# Stepwise swaps in a minibinder against a sterol-binding protein

The target is a sterol-binding protein from the Bacteroidota/Chlorobiota group.

Target sequence: MAIETLHDLFEAYQKNFVPERAEGIDATFQLHLSGEGGGDFVLRVRDGHLTIEEGVAENPTTTLRASARDWIDLSLGRANPMTLMMTGRLKVSGSIPMATKFQSMFRTG

Starting binder sequence: ESLRLRIIRRLRKLYLEDKEAAKREIERLRRIIEEREGELSEEEEEEGERLEQVFDFMEHAGPEDRRIVREGLAEYEAMA

Folding the sequences together gives this model.
Amino acid sequence: MAIETLHDLFEAYQKNFVPERAEGIDATFQLHLSGEGGGDFVLRVRDGHLTIEEGVAENPTTTLRASARDWIDLSLGRANPMTLMMTGRLKVSGSIPMATKFQSMFRTG
Amino acid sequence: ESLRLRIIRRLRKLYLEDKEAAKREIERLRRIIEEREGELSEEEEEEGERLEQVFDFMEHAGPEDRRIVREGLAEYEAMA
Repeated sequence: MAIETLHDLFEAYQKNFVPERAEGIDATFQLHLSGEGGGDFVLRVRDGHLTIEEGVAENPTTTLRASARDWIDLSLGRANPMTLMMTGRLKVSGSIPMATKFQSMFRTG
Repeated sequence: ESLRLRIIRRLRKLYLEDKEAAKREIERLRRIIEEREGELSEEEEEEGERLEQVFDFMEHAGPEDRRIVREGLAEYEAMA
């Protein structure tokens, strides 16, 4: 299974989303992904469901800024989020605990 | 050696040995950064923002996140 684009990644997010790991969560994640193939995306987690739409949310719980390439690498476990934050390649605004929780909502295998 | 790198090396050592000591050190560093607010260059302000994100992540890291913290700090240190 090759993931090379954000389209591929977001399909994988839907497939690998684990509702039980998102119980009680009502959060809106704003992604601002730069570079080739990037864009602005709103990921909503509510009632054990994940929805993904292109756009800008009015009051997101957490905003994450990175290049599309770095975001894909992070999501695939090829980059460490601490390293990306320390080098300015990942910026997290709003709820840091929710940002860390987001990654735990998906199957890794 | 940048100030950020020296801070990260110190926090990595404390984090591996005593998470509560690392938490206290984070609080101390926050006060130092806060005391210099308005005196920092644009680059120093950016460094402070990056450190604050790292501090927040480390403070909220659970047992599952300890490997991410340890490996990330080591990777950044090796880049310098």

All structures and binding effects here are model predictions, so experiments might show something different.

## Step 1: p.Ile7Thr/p.Glu27Ala/p.Gln53Asn/p.Asp56Ala

On binder helix 3, Gln53 lies against target Lys91 and hydrogen-bonds to the backbone of target Val92, while Asp56 touches target Ile96. Binder Ile7 and Glu27 make no lasting contact. Predicted status of these swaps: affinity improved over the start, making this the baseline.

The shorter Asn53 keeps the hydrogen bond and packs against target Met85 and Val92. Ala56 still meets target Ile96, now without a charge. Both look plausible on a hydrophobic surface, but no single swap can take the credit.

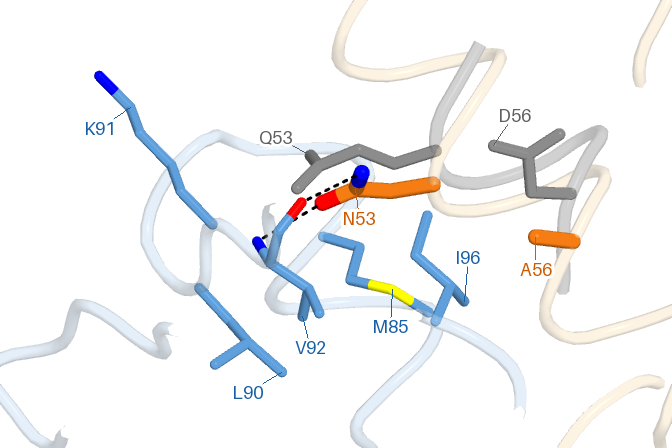
Binder p.Gln53Asn/p.Asp56Ala, with old side chains gray, new ones orange, and target Met85, Leu90, Lys91, Val92 and Ile96 blue. Only one of the repeated predictions is pictured each time, with dashes for its possible hydrogen bonds; the text counts only contacts that most of the models share.

## Step 2: p.Lys13Arg/p.Leu40Phe/p.Arg50His/p.Arg67Glu

Of these binder residues, only Arg50 on helix 3 steadily touches the target, at Gly88. Following the swaps, the complex shows severely impaired predicted binding.

The model cannot place the binder reliably. Histidine may lack arginine's reach, though the other swaps could be responsible.

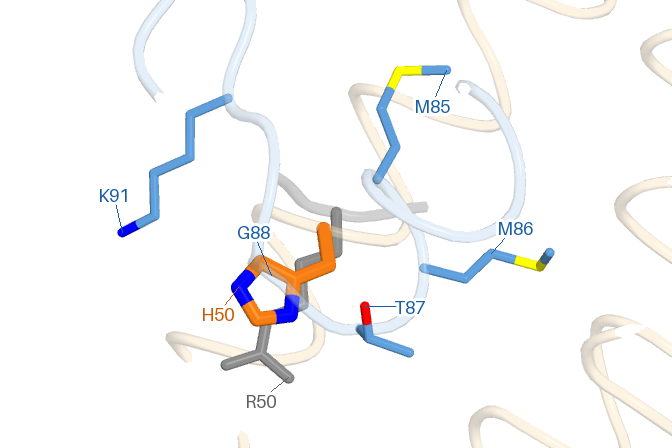
Binder p.Arg50His near target Met86, Thr87 and Gly88.

## Step 3: p.Ile8Val/p.Tyr15Asn

On binder helix 1, Ile8 rests on target Met86, and Tyr15 has no regular target partner. The pair is predicted to be affinity-neutral and is not kept.

Val8 still reaches target Met86, which gains a backbone hydrogen bond from binder Arg4 and packing from binder Leu51. These may offset the smaller side chain.

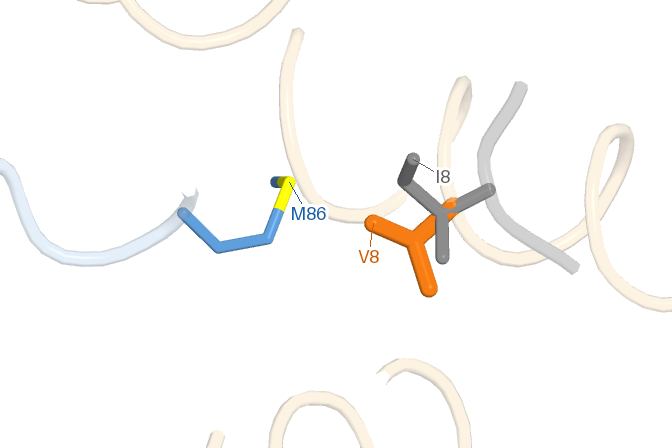
Binder p.Ile8Val beside target Met86.

## Step 4: p.Arg4Met

Binder Arg4, on helix 1, also leans on target Met86. The model suggests that the swap leaves affinity higher than before, and it joins the baseline.

Met4 keeps that contact, and binder Arg50 gains a hydrogen bond to the target Met86 backbone, although binder Met79 leaves target Thr87. A flexible, uncharged chain probably suits a methionine neighbor better than arginine does.

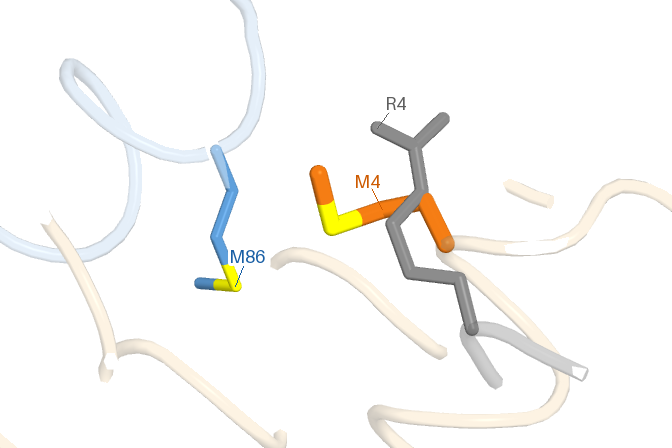
Binder p.Arg4Met beside target Met86.

## Step 5: p.Tyr76Trp

Tyr76 on binder helix 4 spans target Met86 and Thr87. Swapping in tryptophan is expected to leave a much weaker binder, so tyrosine stays.

Trp76 holds target Met86 but loses Thr87. The larger double ring may be unable to settle across both, so being aromatic seems insufficient here.

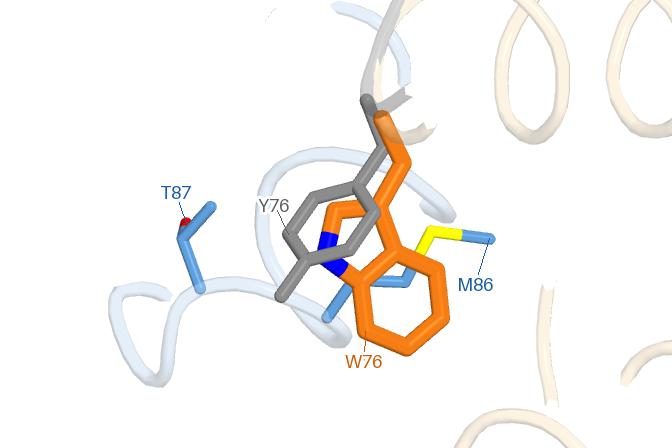
Binder p.Tyr76Trp with target Met86 and Thr87.

## Step 6: p.Met58Tyr/p.Tyr76Asp

Binder Met58, on helix 3, contacts target Met82, while binder Tyr76 covers target Met86 and Thr87. With both replaced, computed affinity falls sharply.

No dependable bound arrangement emerges. Aspartate would put a charge where a ring covered methionine, and a rigid Tyr58 might crowd its site, but the effects cannot be separated.

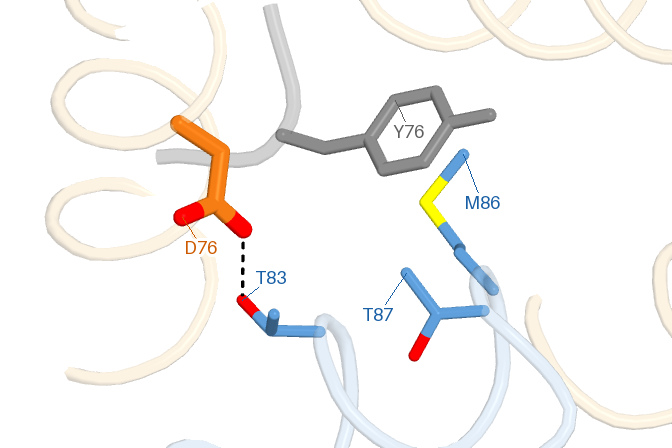
Binder p.Tyr76Asp with target Thr83, Met86 and Thr87.

## Step 7: p.Ile8Ser/p.Glu46Lys/p.Ala56Phe/p.Tyr76Ala

Binder Ile8 and Tyr76 share target Met86, and the tyrosine also covers Thr87. Binder Glu46 grazes target Lys91, and binder Ala56 meets target Ile96. Predicted status: affinity greatly diminished versus the baseline.

Ser8 hardly reaches target Met86, Ala76 touches target Thr83 and Met86 but not Thr87, and binder Met58 loses target Met82. Phe56 keeps its partner, while Lys46 has none. Stripping two large side chains from the methionine patch is a likely cause.

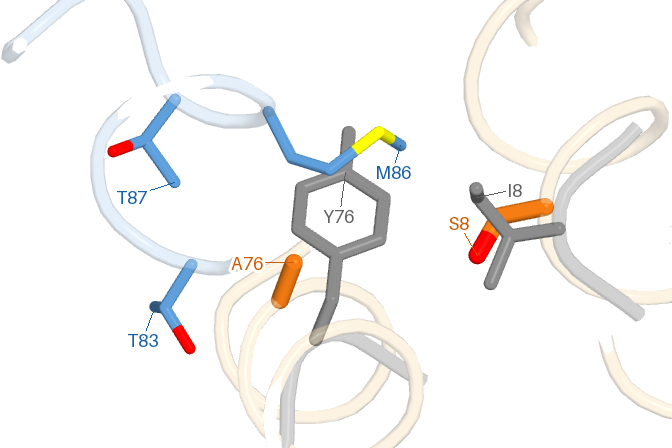
Binder p.Ile8Ser/p.Tyr76Ala with target Thr83, Met86 and Thr87.

## Step 8: p.Ala56Asp/p.Gly72Ala

Binder Ala56 touches target Ile96, and Gly72 on binder helix 4 skims target Asn80, Met82, Thr83 and Met86. Following these swaps, modelled binding is essentially unchanged, and the baseline stands.

Ala72 packs against target Met82, Thr83 and Met86, and the restored Asp56 keeps its contact. There seems to be room for a methyl group at position 72, although opposing effects could be cancelling.

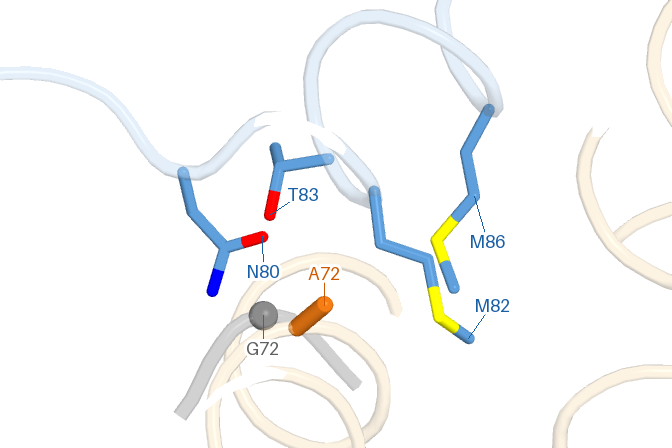
Binder p.Gly72Ala with target Asn80, Met82, Thr83 and Met86.

## Step 9: p.Val54Ala

Val54 on binder helix 3 sits among target Met82, Met85 and Met86. This swap is predicted to be affinity-reducing and is dropped.

Ala54 reaches only target Met82, and new packing between binder Arg50 and target Met86 does not make up the difference. Valine's branch probably fills a hollow between the methionines.

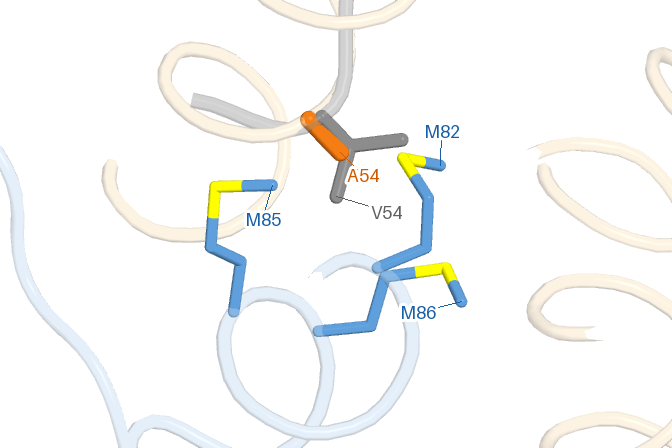
Binder p.Val54Ala with target Met82, Met85 and Met86.

## Step 10: p.Met4Leu/p.Glu37Ala/p.Asn53Met/p.His60Glu

Binder Met4 touches target Met86, Asn53 engages target Met85 and Val92, and His60 rests on target Pro97. Binder Glu37 has no steady contact. The model suggests that affinity stays about where it was, so nothing is adopted.

Met53 loses the backbone hydrogen bond but spreads over target Met85, Lys91, Val92 and Ile96. Glu60 keeps its partner, Leu4 only brushes target Met86, and binder Val69 loses target Met82. Gains and losses may balance.

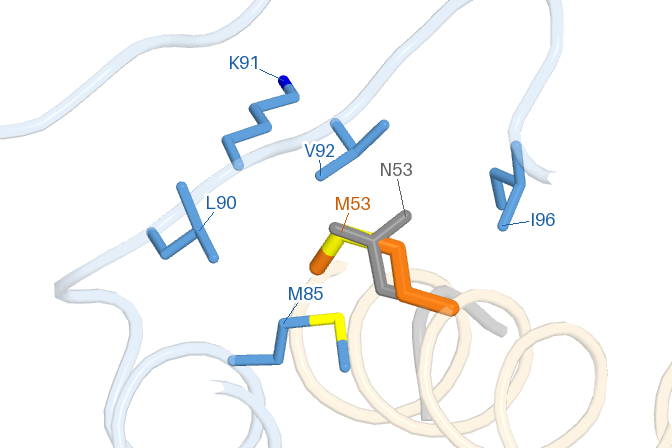
Binder p.Asn53Met with target Met85, Lys91, Val92 and Ile96.

## Step 11: p.Asn53Trp/p.Phe57Tyr/p.Glu75Lys/p.Tyr76His

Binder Phe57 lies on target Met82, Met85 and Thr100, and binder Glu75 hydrogen-bonds to target Thr83. Asn53 bonds to target Val92, and Tyr76 covers target Met86 and Thr87. Swapping all four is expected to leave a far weaker binder.

The model finds no convincing complex. Added bulk, a hydroxyl in a nonpolar site, a reversed charge and a smaller ring are all possible causes.

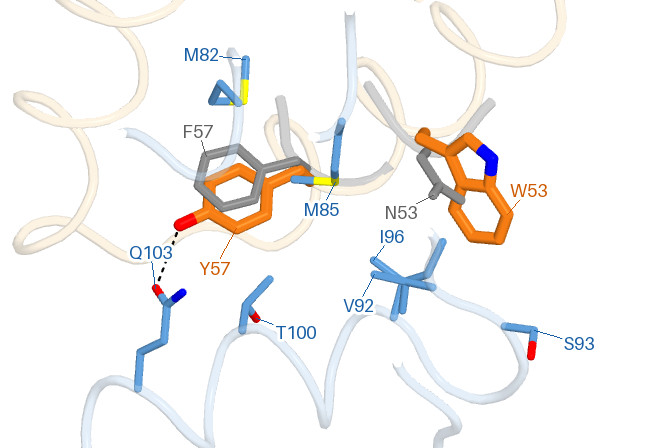
Binder p.Asn53Trp/p.Phe57Tyr with target Met82, Met85, Val92, Ile96 and Thr100.

## Step 12: p.Asn53Gln

Binder Asn53, which contacts target Met85 and Val92, reverts to glutamine. Predicted affinity holds steady, and asparagine stays in the baseline.

Gln53 returns to target Lys91 and keeps the bond to the Val92 backbone, while binder Val69 loses target Met82. Either amide seems to serve, which argues against this position alone explaining step 1.

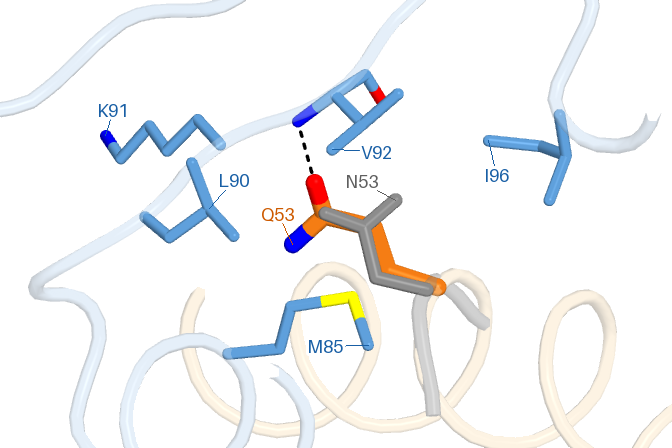
Binder p.Asn53Gln with target Met85, Lys91 and Val92.

## Step 13: p.Leu73Phe

Leu73 on binder helix 4 bridges target Met82 and Met86. Predicted status: affinity roughly retained, with no change to the baseline.

Phe73 touches only target Met82, while binder Met79 regains target Thr87. A small adjustment of the helix may accommodate the ring.

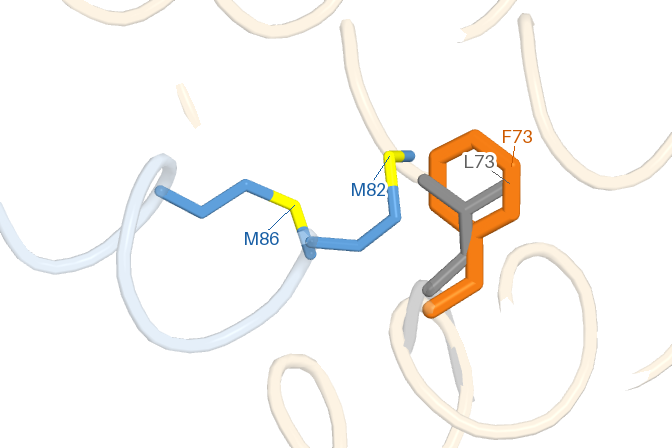
Binder p.Leu73Phe with target Met82 and Met86.

## Step 14: p.Val54Ala/p.Val69His

Binder Val54 contacts target Met82, Met85 and Met86, and Val69 on binder helix 4 touches target Met82. Following both swaps, predicted binding is heavily impaired.

His69 keeps its partner, but Ala54 loses target Met86, which binder Arg50 and Leu51 now pack against. Binder Asn53 trades target Met85 and Val92, hydrogen bond included, for Ile96. The drop exceeds that of p.Val54Ala alone, suggesting that the larger, more polar histidine adds harm.

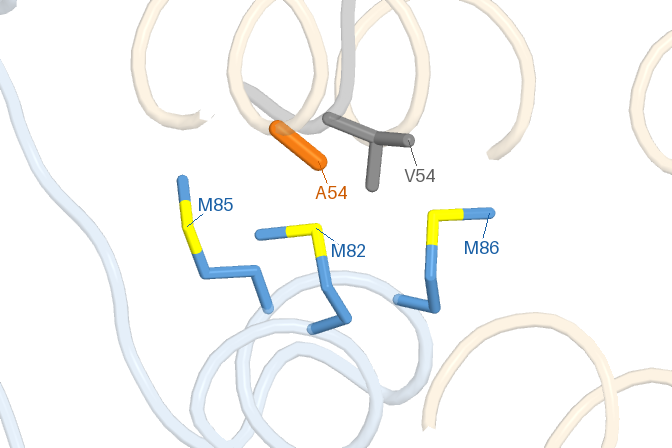
Binder p.Val54Ala near target Met82, Met85 and Met86.

## Step 15: p.His60Phe/p.Tyr76Met

Binder His60 sits on target Pro97, and binder Tyr76 on target Met86 and Thr87. In the modelled complex, this pair is an affinity-reducing change.

Phe60 keeps the proline, while Met76 contacts target Met82, Thr83 and Met86 but not Thr87. Neighboring contacts reshuffle: binder Arg50 loses its hydrogen bond, Val54 loses target Met82, and Leu73 loses target Met86. Removing tyrosine is the likelier cause, though it is not isolated here.

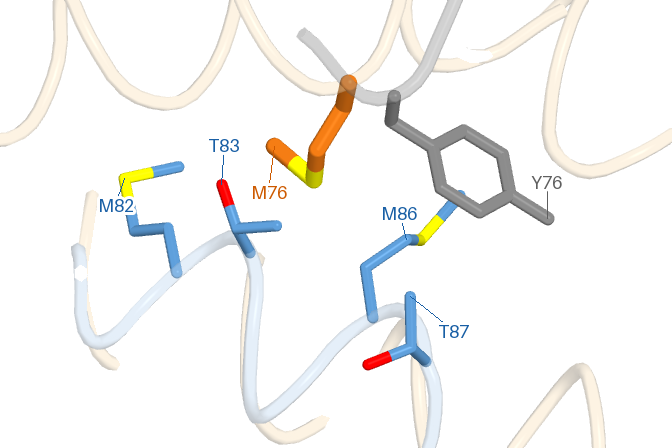
Binder p.Tyr76Met with target Met82, Thr83, Met86 and Thr87.

## Step 16: p.Glu46Met/p.Arg50Phe/p.Val54Phe/p.Glu75Asp

Binder Arg50 and Glu75 hydrogen-bond to the target's Met86 backbone and Thr83, respectively. Binder Val54 sits among the target methionines, and Glu46 grazes target Lys91. Swapping in this set is predicted to leave a much weaker binder.

No reliable placement results. Phe50 cannot make arginine's side-chain hydrogen bonds, Asp75 may fall short of its partner, and Phe54 may overfill its hollow.

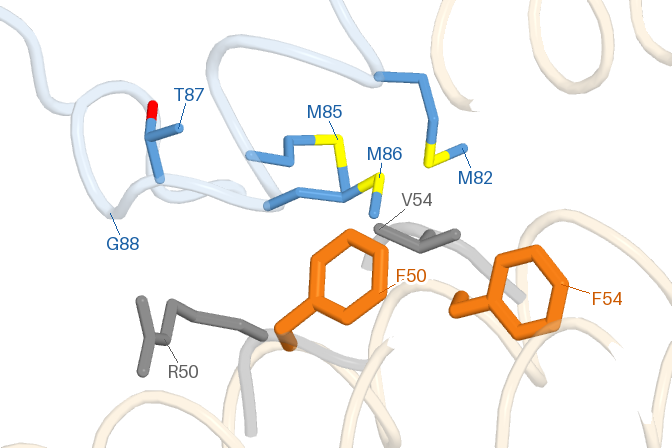
Binder p.Arg50Phe/p.Val54Phe with target Met82, Met85, Met86 and Gly88.

## Step 17: p.Gly72Leu

Binder Gly72 lightly touches target Asn80, Met82, Thr83 and Met86. With leucine there, computed affinity falls steeply.

The model no longer settles on a complex. Helix 4 probably runs so close to the target that alanine fits, as in step 8, but leucine forces the surfaces apart.

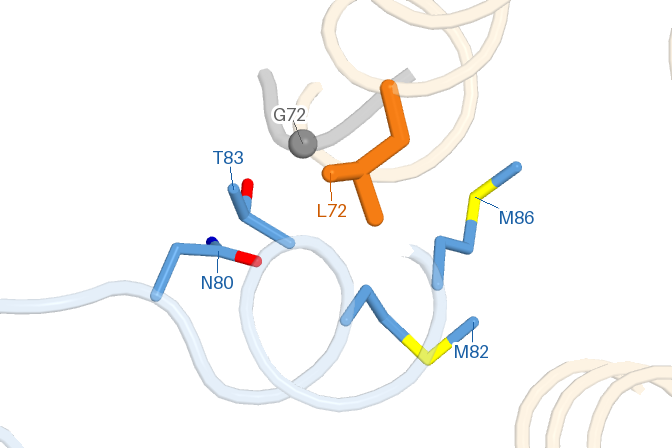
Binder p.Gly72Leu with target Asn80, Met82, Thr83 and Met86.

## Step 18: p.Ile32Glu/p.Glu45Arg

Neither Ile32 on binder helix 2 nor Glu45 on helix 3 steadily contacts the target. The model suggests that these swaps leave affinity far higher than before, and both enter the baseline.

The new residues also stay off the target. Binder Phe57 gains target Pro81 and binder Val69 loses target Met82, which hardly explains so large an effect. Altered charge or helix packing within the binder is a possibility.

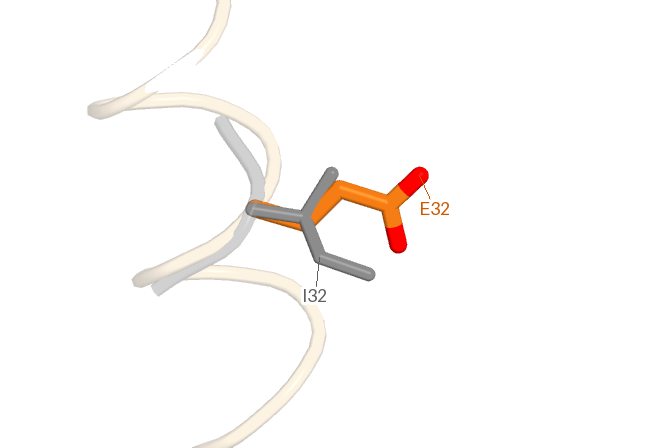
Binder p.Ile32Glu, with no target residue close enough to draw.

## Step 19: p.Ile26Val/p.Glu34Ala

Ile26 and Glu34 lie on binder helix 2 without lasting target contacts. Predicted status: affinity about the same, so neither swap is kept.

Val26 and Ala34 likewise have no target partner, which probably accounts for the tolerance. Binder Phe57 loses target Pro81, suggesting that this contact is not what drives step 18.

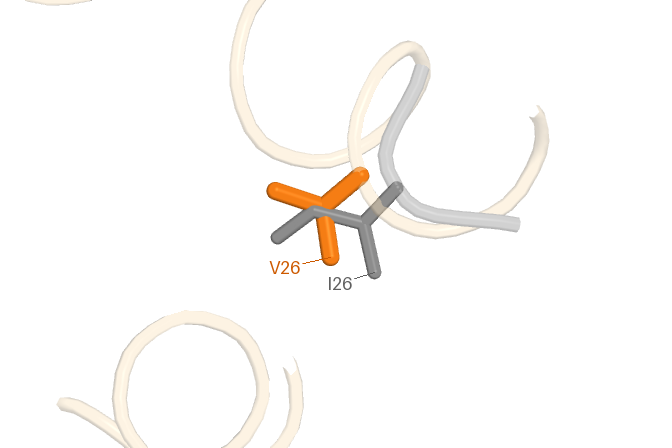
Binder p.Ile26Val, with no target residue close enough to draw.

## The resulting design and what the target wants

The best design is the baseline from step 18, predicted to bind far better than the start, with a confidently modelled interface. It carries p.Arg4Met/p.Ile7Thr/p.Glu27Ala/p.Ile32Glu/p.Glu45Arg/p.Gln53Asn/p.Asp56Ala.

Final binder sequence: ESLMLRTIRRLRKLYLEDKEAAKREIARLRREIEEREGELSEEEREEGERLENVFAFMEHAGPEDRRIVREGLAEYEAMA

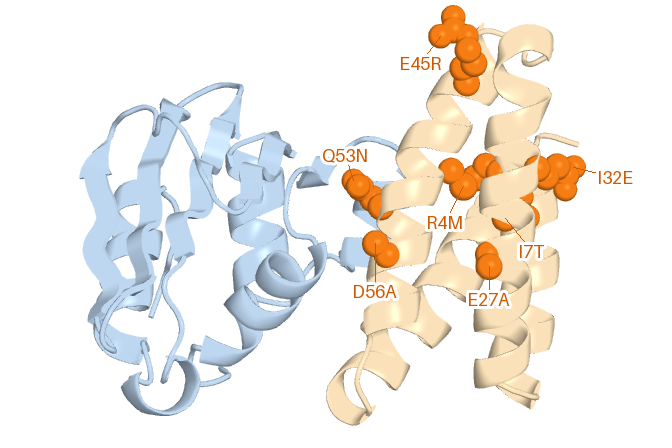
The whole final complex, with the target pale blue, the binder pale orange, and side chains that differ from the start as orange spheres.

The predictions favor a fitted hydrophobic cover over target Met82, Met85 and Met86. Binder Val54, Phe57, Met58, Leu73 and Tyr76 supply it, with Met4 and Ile8 reaching in from helix 1. They prefer methionine to arginine at position 4, valine to alanine at 54, and tyrosine at 76, where every variant with a replacement fares worse. Position 73 accepts leucine or phenylalanine.

Around that patch, the favored design hydrogen-bonds through binder Arg50 to the target Met86 backbone, an amide at 53 to the target Val92 backbone, Glu75 to target Thr83, and the Ile68 backbone to target Asn80. Binder positions 56 and 60, facing target Ile96 and Pro97, appear more forgiving. Away from the interface, the predictions favor binder Glu32 and Arg45 together, for unclear reasons.

They disfavor bulk at binder position 72, where only glycine and alanine appear to fit, and generally disfavor small or polar replacements for the side chains covering the target's methionines.